Student: How does a helix hold on to a largely hydrophobic patch of strand and helix with charged side chains around its rim? The target is a CoA pyrophosphatase from Betaproteobacteria, and the design is a 93-residue minibinder.

Target: MPAAVLIPIVHRHGSLSILLTKRTTHLKHHAGQVSFPGGRVSEEDNGRQFTALRETEEEIGLRLDESSLIGKLPEYDIRTGFRVTPIVGWIESPFDCTIDPYEVESIFEVPMELVLGLENYEMSSNFSGLELRYYYRLPYQGYEIWGATAGMLRNLATALIEV

Starting binder: SRRERRRRLRRLEYKADAYFLKLNLLFLEFRVSGGELNDEIRKLLKKLQKKLDELEDEVNAEEEDEEVREMKREIKKMKRSAKKLMKDVDDSD

Here is the predicted structure of the unmutated complex.
Amino acid sequence: MPAAVLIPIVHRHGSLSILLTKRTTHLKHHAGQVSFPGGRVSEEDNGRQFTALRETEEEIGLRLDESSLIGKLPEYDIRTGFRVTPIVGWIESPFDCTIDPYEVESIFEVPMELVLGLENYEMSSNFSGLELRYYYRLPYQGYEIWGATAGMLRNLATALIEV
Amino acid sequence: SRRERRRRLRRLEYKADAYFLKLNLLFLEFRVSGGELNDEIRKLLKKLQKKLDELEDEVNAEEEDEEVREMKREIKKMKRSAKKLMKDVDDSD
Repeated sequence: MPAAVLIPIVHRHGSLSILLTKRTTHLKHHAGQVSFPGGRVSEEDNGRQFTALRETEEEIGLRLDESSLIGKLPEYDIRTGFRVTPIVGWIESPFDCTIDPYEVESIFEVPMELVLGLENYEMSSNFSGLELRYYYRLPYQGYEIWGATAGMLRNLATALIEV
Repeated sequence: SRRERRRRLRRLEYKADAYFLKLNLLFLEFRVSGGELNDEIRKLLKKLQKKLDELEDEVNAEEEDEEVREMKREIKKMKRSAKKLMKDVDDSD
């Protein structure tokens, strides 16, 4: 099942950060999870870039166009059957957001310096039945950044560090 | 084998995507830094140009199909953009 997310790099006075959402806690699915803005590809979408931009506007009211997009990362497969295309964007401050409170509790920013430090990622494991599964966590100010979100952030860091 | 070739092409595509992202970030850092990072940008850009040449050689070694032709076009576009950025950095010094 195809999906796309926006990895939004925010530029503020010479500093870079990554914008993330915290999903509302009252939803049945993915309640309270930290994630990138994004969602499923719709029939009308003209590519993964369009999906990322449309869902970002819907969820947090941030209106961008293709001129804000600067690249993409390898597709990321989620165990629920989604194949996510991570689209990377560049956003200058100031910018306006209007969150959809039904889907999003809050937005926050993680310093790029933290994201780029590969040593900041902690590998954890759990069992799914008899299979041992590994996933990354990125600790930041009590936020739970883990699983696919942490994995895509680590993939971003790897792409930017390796030359 | 066809499976081995598919793995090689996927790896090349991932490299191209990573280099494209890095190149665009260097453009943006140049634009916003006001010249303070020019030496670092130049150094990283020279490394990236070398990596793009190496990637082009790897892609040229593969049997031509539409996917390979598209990667070649993308790499050539990146090389032109990298040359333009290098010139812009040099002109701003």

Tutor: It has to cover nonpolar surface without stranding polar groups. Here the binder's first helix lies across the target's Ile70, Val88, Trp90 and Leu160. Every structure and outcome we discuss is computed, not measured.

Student: Take Asn24Thr/Leu28Phe in the binder: gain, loss or wash?

Tutor: A large predicted loss. Asn24 hydrogen-bonds to the target's Ile70 backbone, and Leu28 rests on Ile70 and Trp90. The mutant has no reliable placement, and we can't separate the two replacements.

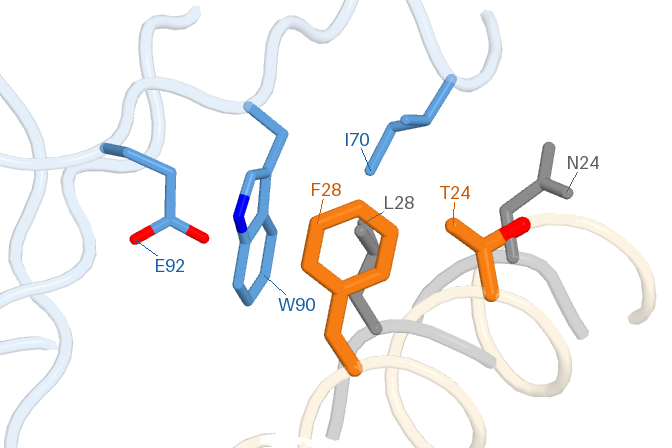
Asn24Thr/Leu28Phe near the target's Ile70, Trp90 and Glu92, with old side chains gray, new ones orange and target residues blue. Each close-up shows one of several predicted models, with close polar atoms joined by dashes; a bond that most other predictions lack is treated as absent in the text.

Student: Does Asn24Asp alone hurt or help?

Tutor: It hurts badly in the prediction, leaving no dependable pose. Aspartate keeps the shape but lacks the amide NH₂, which probably donates the hydrogen bond to the target's Ile70.

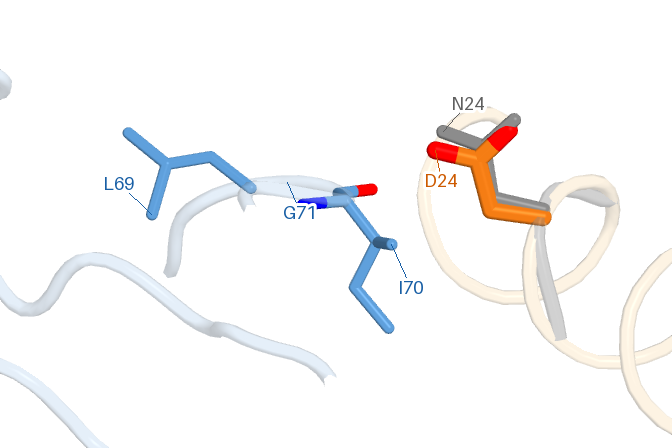
Asn24Asp laid onto the earlier pose, beside the target's Leu69, Ile70 and Gly71.

Student: Is binding lost with Glu13Phe?

Tutor: No, predicted binding is preserved. Either side chain only grazes the target's Lys72. Elsewhere, the binder's Asp17 gains a salt bridge to Lys72 and Glu29 meets Leu16, while Ala18 leaves Ala159 and Leu28 leaves Ile70. Glu13 stays.

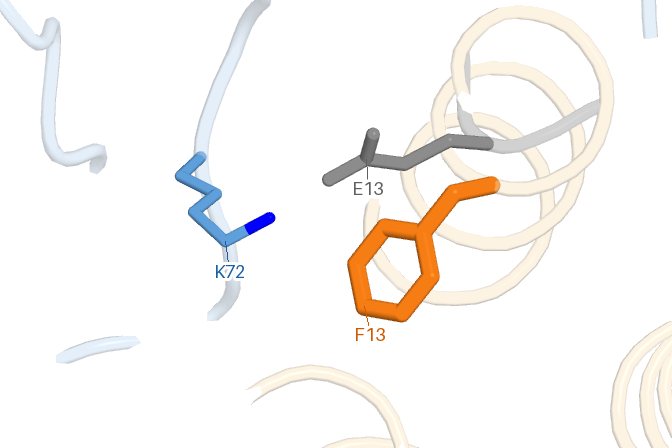
Glu13Phe near the target's Lys72.

Student: Would Leu21Ala bind better or worse than the running best?

Tutor: Far worse, by prediction. Leu21 nestles among the target's Ile70, Val88 and Leu160. Alanine presumably leaves that hollow unfilled, and the binder finds no convincing position.

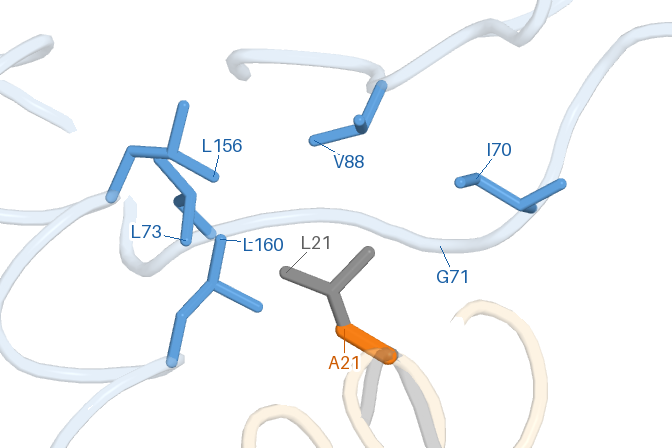
Leu21Ala laid onto the earlier pose, facing the target's Ile70, Val88 and Leu160.

Student: Does Ala18Asp raise affinity?

Tutor: No, predicted affinity falls sharply, and the pose becomes uncertain. The binder's Ala18 sits against the target's Ala159, where a carboxylate would probably be cramped and poorly solvated.

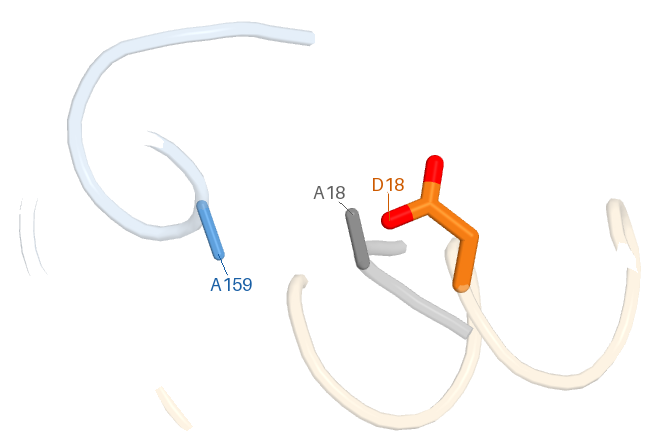
Ala18Asp beside the target's Ala159.

Student: Does Ala18Leu weaken or strengthen the grip?

Tutor: It greatly weakens the modelled grip. Leucine only brushes the target's Leu73, Pro74 and Ala159. The binder's Lys22 gains hydrogen bonds to the backbone of Ala159 and Glu162, but Leu21 loses Leu160. I infer that the extra bulk unseats the helix.

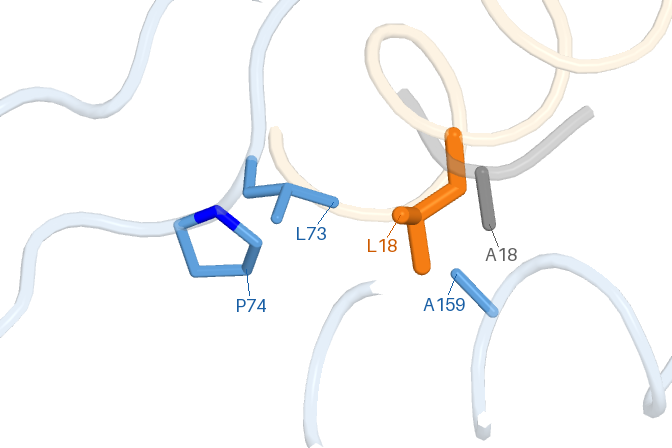
Ala18Leu near the target's Leu73, Pro74 and Ala159.

Student: Quick check on Arg31Tyr/Lys47Tyr: gain, loss or wash?

Tutor: A large computed loss. Arg31 skims the target's Trp90 and Glu92, whereas Tyr31 makes no lasting contact. On the second helix, Tyr47 packs against the target's Val163 and hydrogen-bonds to its backbone, where lysine hardly reaches. Removing a positive charge near Glu92 may matter, but neither replacement is isolated.

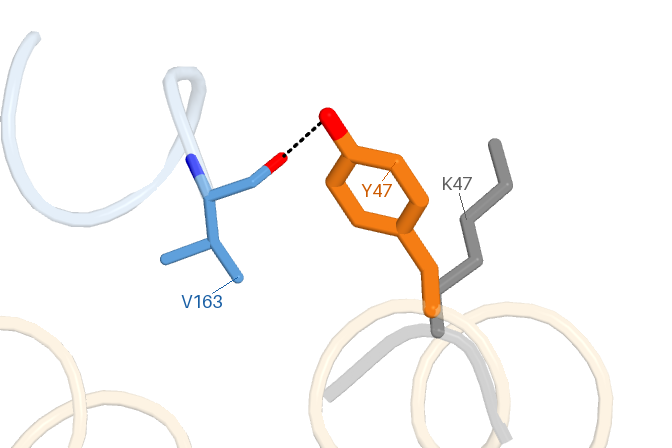
Lys47Tyr beside the target's Val163.

Student: Say whether Tyr14Arg hurts or helps.

Tutor: It hurts predicted binding. Both residues lie against the target's Pro74, but an aromatic face probably suits the proline ring better than a flexible, charged chain does.

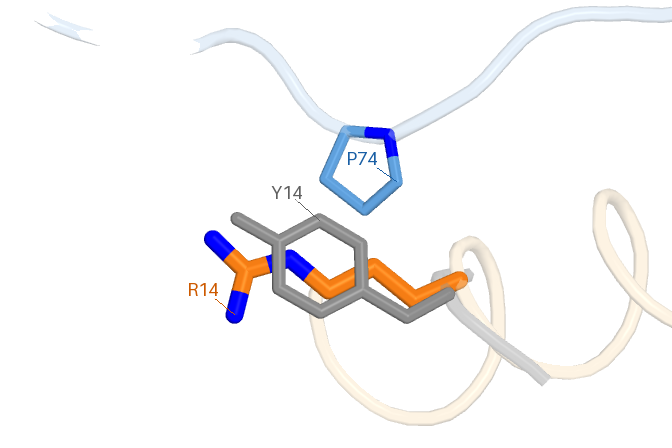
Tyr14Arg against the target's Pro74.

Student: Do we lose binding with Ala18Val?

Tutor: Yes, predicted binding declines, though less than with aspartate or leucine. Valine still touches the target's Ala159. Every enlargement so far costs something, suggesting little spare room.

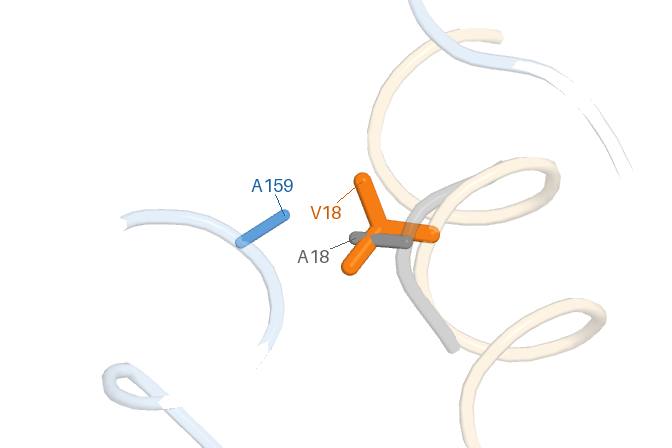
Ala18Val against the target's Ala159.

Student: Suppose I order Asp17Trp. Better or worse than the running best?

Tutor: Expect much worse binding, with no trustworthy pose. Asp17 lies against the target's Lys72, so tryptophan removes a complementary charge and may also crowd the spot.

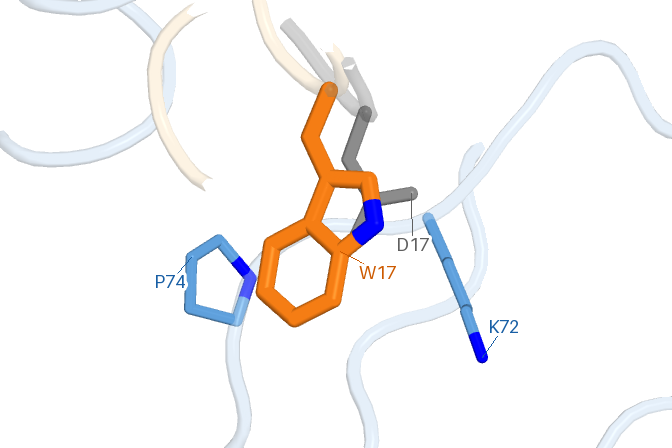
Asp17Trp near the target's Lys72 and Pro74.

Student: Is Leu21Tyr a gain in affinity?

Tutor: No, computed affinity drops steeply, and the binder has no clear placement. The hollow between the target's Ile70, Val88 and Leu160 seems to need a leucine-sized occupant: alanine underfills it, while tyrosine probably overfills it and buries a hydroxyl.

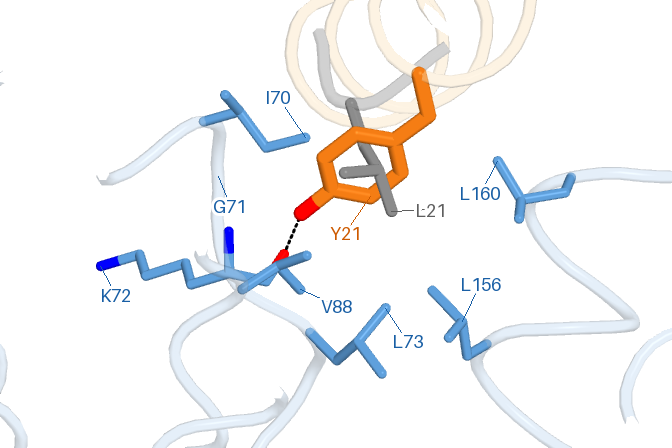
Leu21Tyr among target residues including Ile70, Val88 and Leu160.

Student: Does Asn24Gly loosen or tighten the hold?

Tutor: It loosens the predicted hold severely, and the pose is unresolved. Glycine gives up the side chain that packs and hydrogen-bonds at the target's Ile70, and it also tends to destabilize helices.

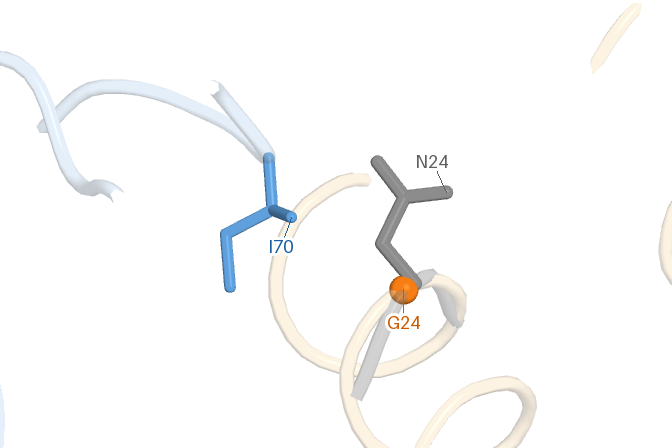
Asn24Gly laid onto the earlier pose, beside the target's Ile70.

Student: And Glu36Lys/Leu44Lys: gain, loss or wash?

Tutor: A predicted gain, making this mutant the running best. Both positions belong to the binder's second helix, and neither holds a steady contact with the target before or after, so contacts don't explain it. Added positive charge or an effect on the binder's fold might, but we can't credit either lysine alone.

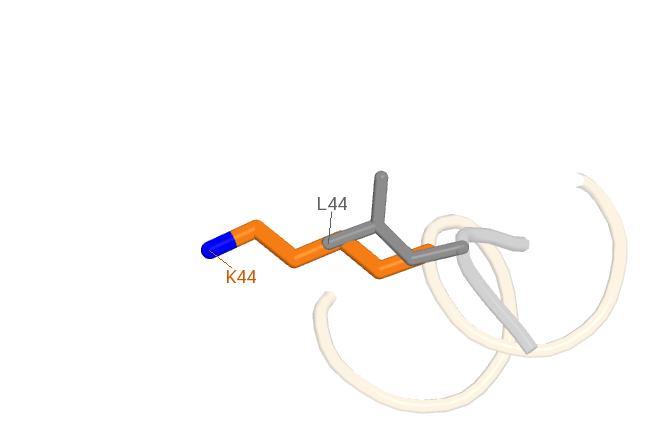
Leu44Lys, with no target residue close enough to be drawn.

Student: With those lysines in place, does Leu28Ile help or hurt?

Tutor: It hurts heavily in the prediction. Isoleucine touches the target's Ile70 and Trp90 just as leucine does, so the contacts give no explanation. Branching next to the backbone may fit this helical position poorly.

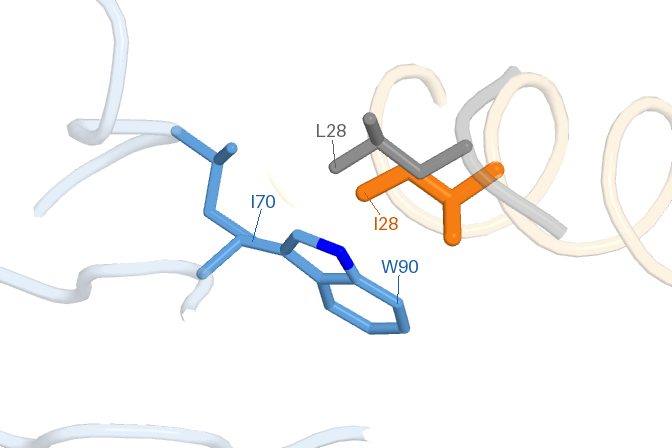
Leu28Ile against the target's Ile70 and Trp90.

Student: Is binding lost with Glu29Tyr?

Tutor: Yes, modelled binding declines. Tyrosine settles against the target's Leu16, which glutamate scarcely touches. That added packing doesn't account for the decline, and it shows that more contact need not mean a better design.

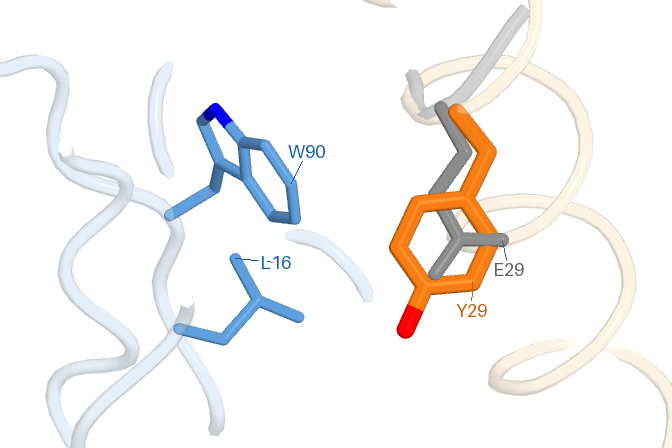
Glu29Tyr near the target's Leu16 and Trp90.

Student: How would Lys22Thr compare with the running best?

Tutor: Better; predicted binding improves, and we keep it. Lysine lies along the target's Leu160 and Val163, while threonine touches only Val163. Perhaps a short, uncharged side chain is easier to accommodate against this nonpolar end of the target chain.

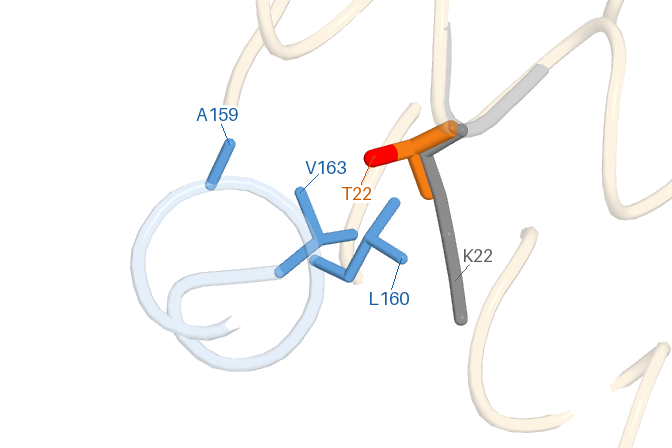
Lys22Thr near the target's Ala159, Leu160 and Val163.

Student: Does Tyr14Trp/Leu21Asn increase affinity?

Tutor: No, expected affinity falls a long way, and no credible pose emerges. The mutant enlarges the ring facing the target's Pro74 and puts a polar amide among Ile70, Val88 and Leu160. The other results at position 21 make asparagine the likelier cause, but tryptophan can't be judged separately.

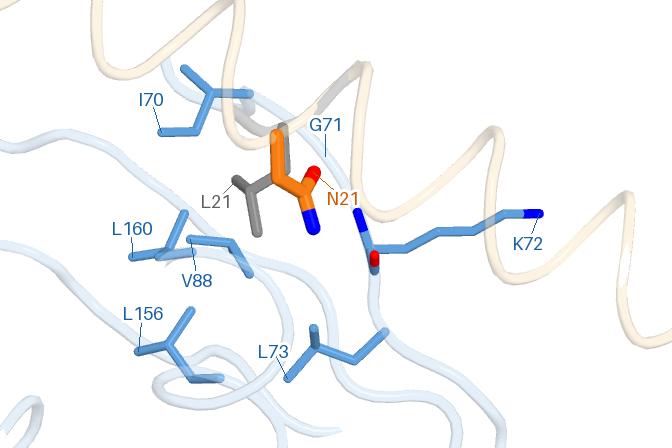
Leu21Asn laid onto the earlier pose, facing the target's Ile70, Val88 and Leu160.

Student: Does Leu28His weaken or strengthen the grip?

Tutor: It strengthens the predicted grip and becomes the running best. Histidine gives up the target's Ile70 but stays on Trp90, and the binder's Arg31 now forms a salt bridge with Glu92. A small, flat, polar ring may suit this edge better than leucine or isoleucine. Phenylalanine appears only alongside Asn24Thr, so it tells us little about rings here.

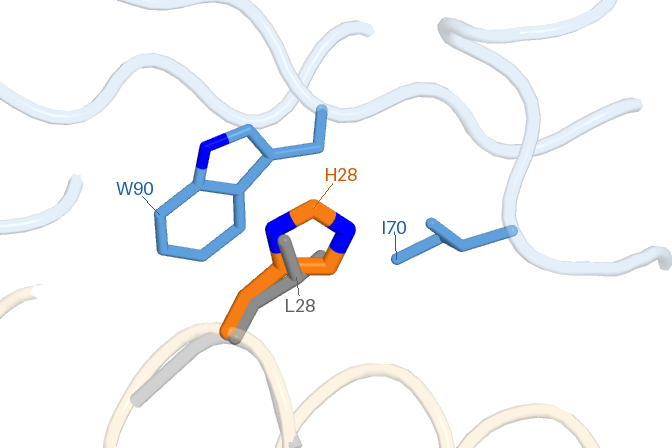
Leu28His near the target's Ile70 and Trp90.

Student: Which design comes out best overall?

Tutor: The one carrying Lys22Thr/Leu28His/Glu36Lys/Leu44Lys. It is predicted to bind far better than the start, with a confidently modelled interface.

Final binder: SRRERRRRLRRLEYKADAYFLTLNLLFHEFRVSGGKLNDEIRKKLKKLQKKLDELEDEVNAEEEDEEVREMKREIKKMKRSAKKLMKDVDDSD

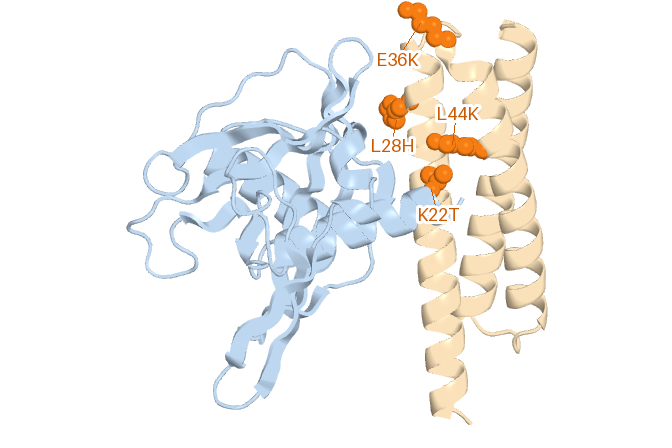
The whole final complex, with the target pale blue, the binder pale orange and side chains that differ from the start as orange spheres.

Student: So what does this target want from a binder?

Tutor: The predictions favor a closely fitted first helix. At its center, keep Leu21 in the target's Ile70, Val88 and Leu160 hollow, Asn24 hydrogen-bonded to the Ile70 backbone, and a small Ala18 against Ala159. The binder's Phe20 and Leu25 add nonpolar cover, though no mutant tests them.

Toward the edges, they favor the binder's aromatic Tyr14 on the target's Pro74, acidic Asp17 by Lys72, short Thr22 on Val163, and His28 on Trp90, with Arg31 pairing with Glu92. Lys36 and Lys44 are favored as a pair, without touching the target.

Avoid enlarging position 18, shrinking or enlarging Leu21, removing the Asn24 amide, or putting isoleucine at 28. Don't add aromatic bulk merely to gain contact: at positions 13, 17 and 29 it brings no predicted benefit.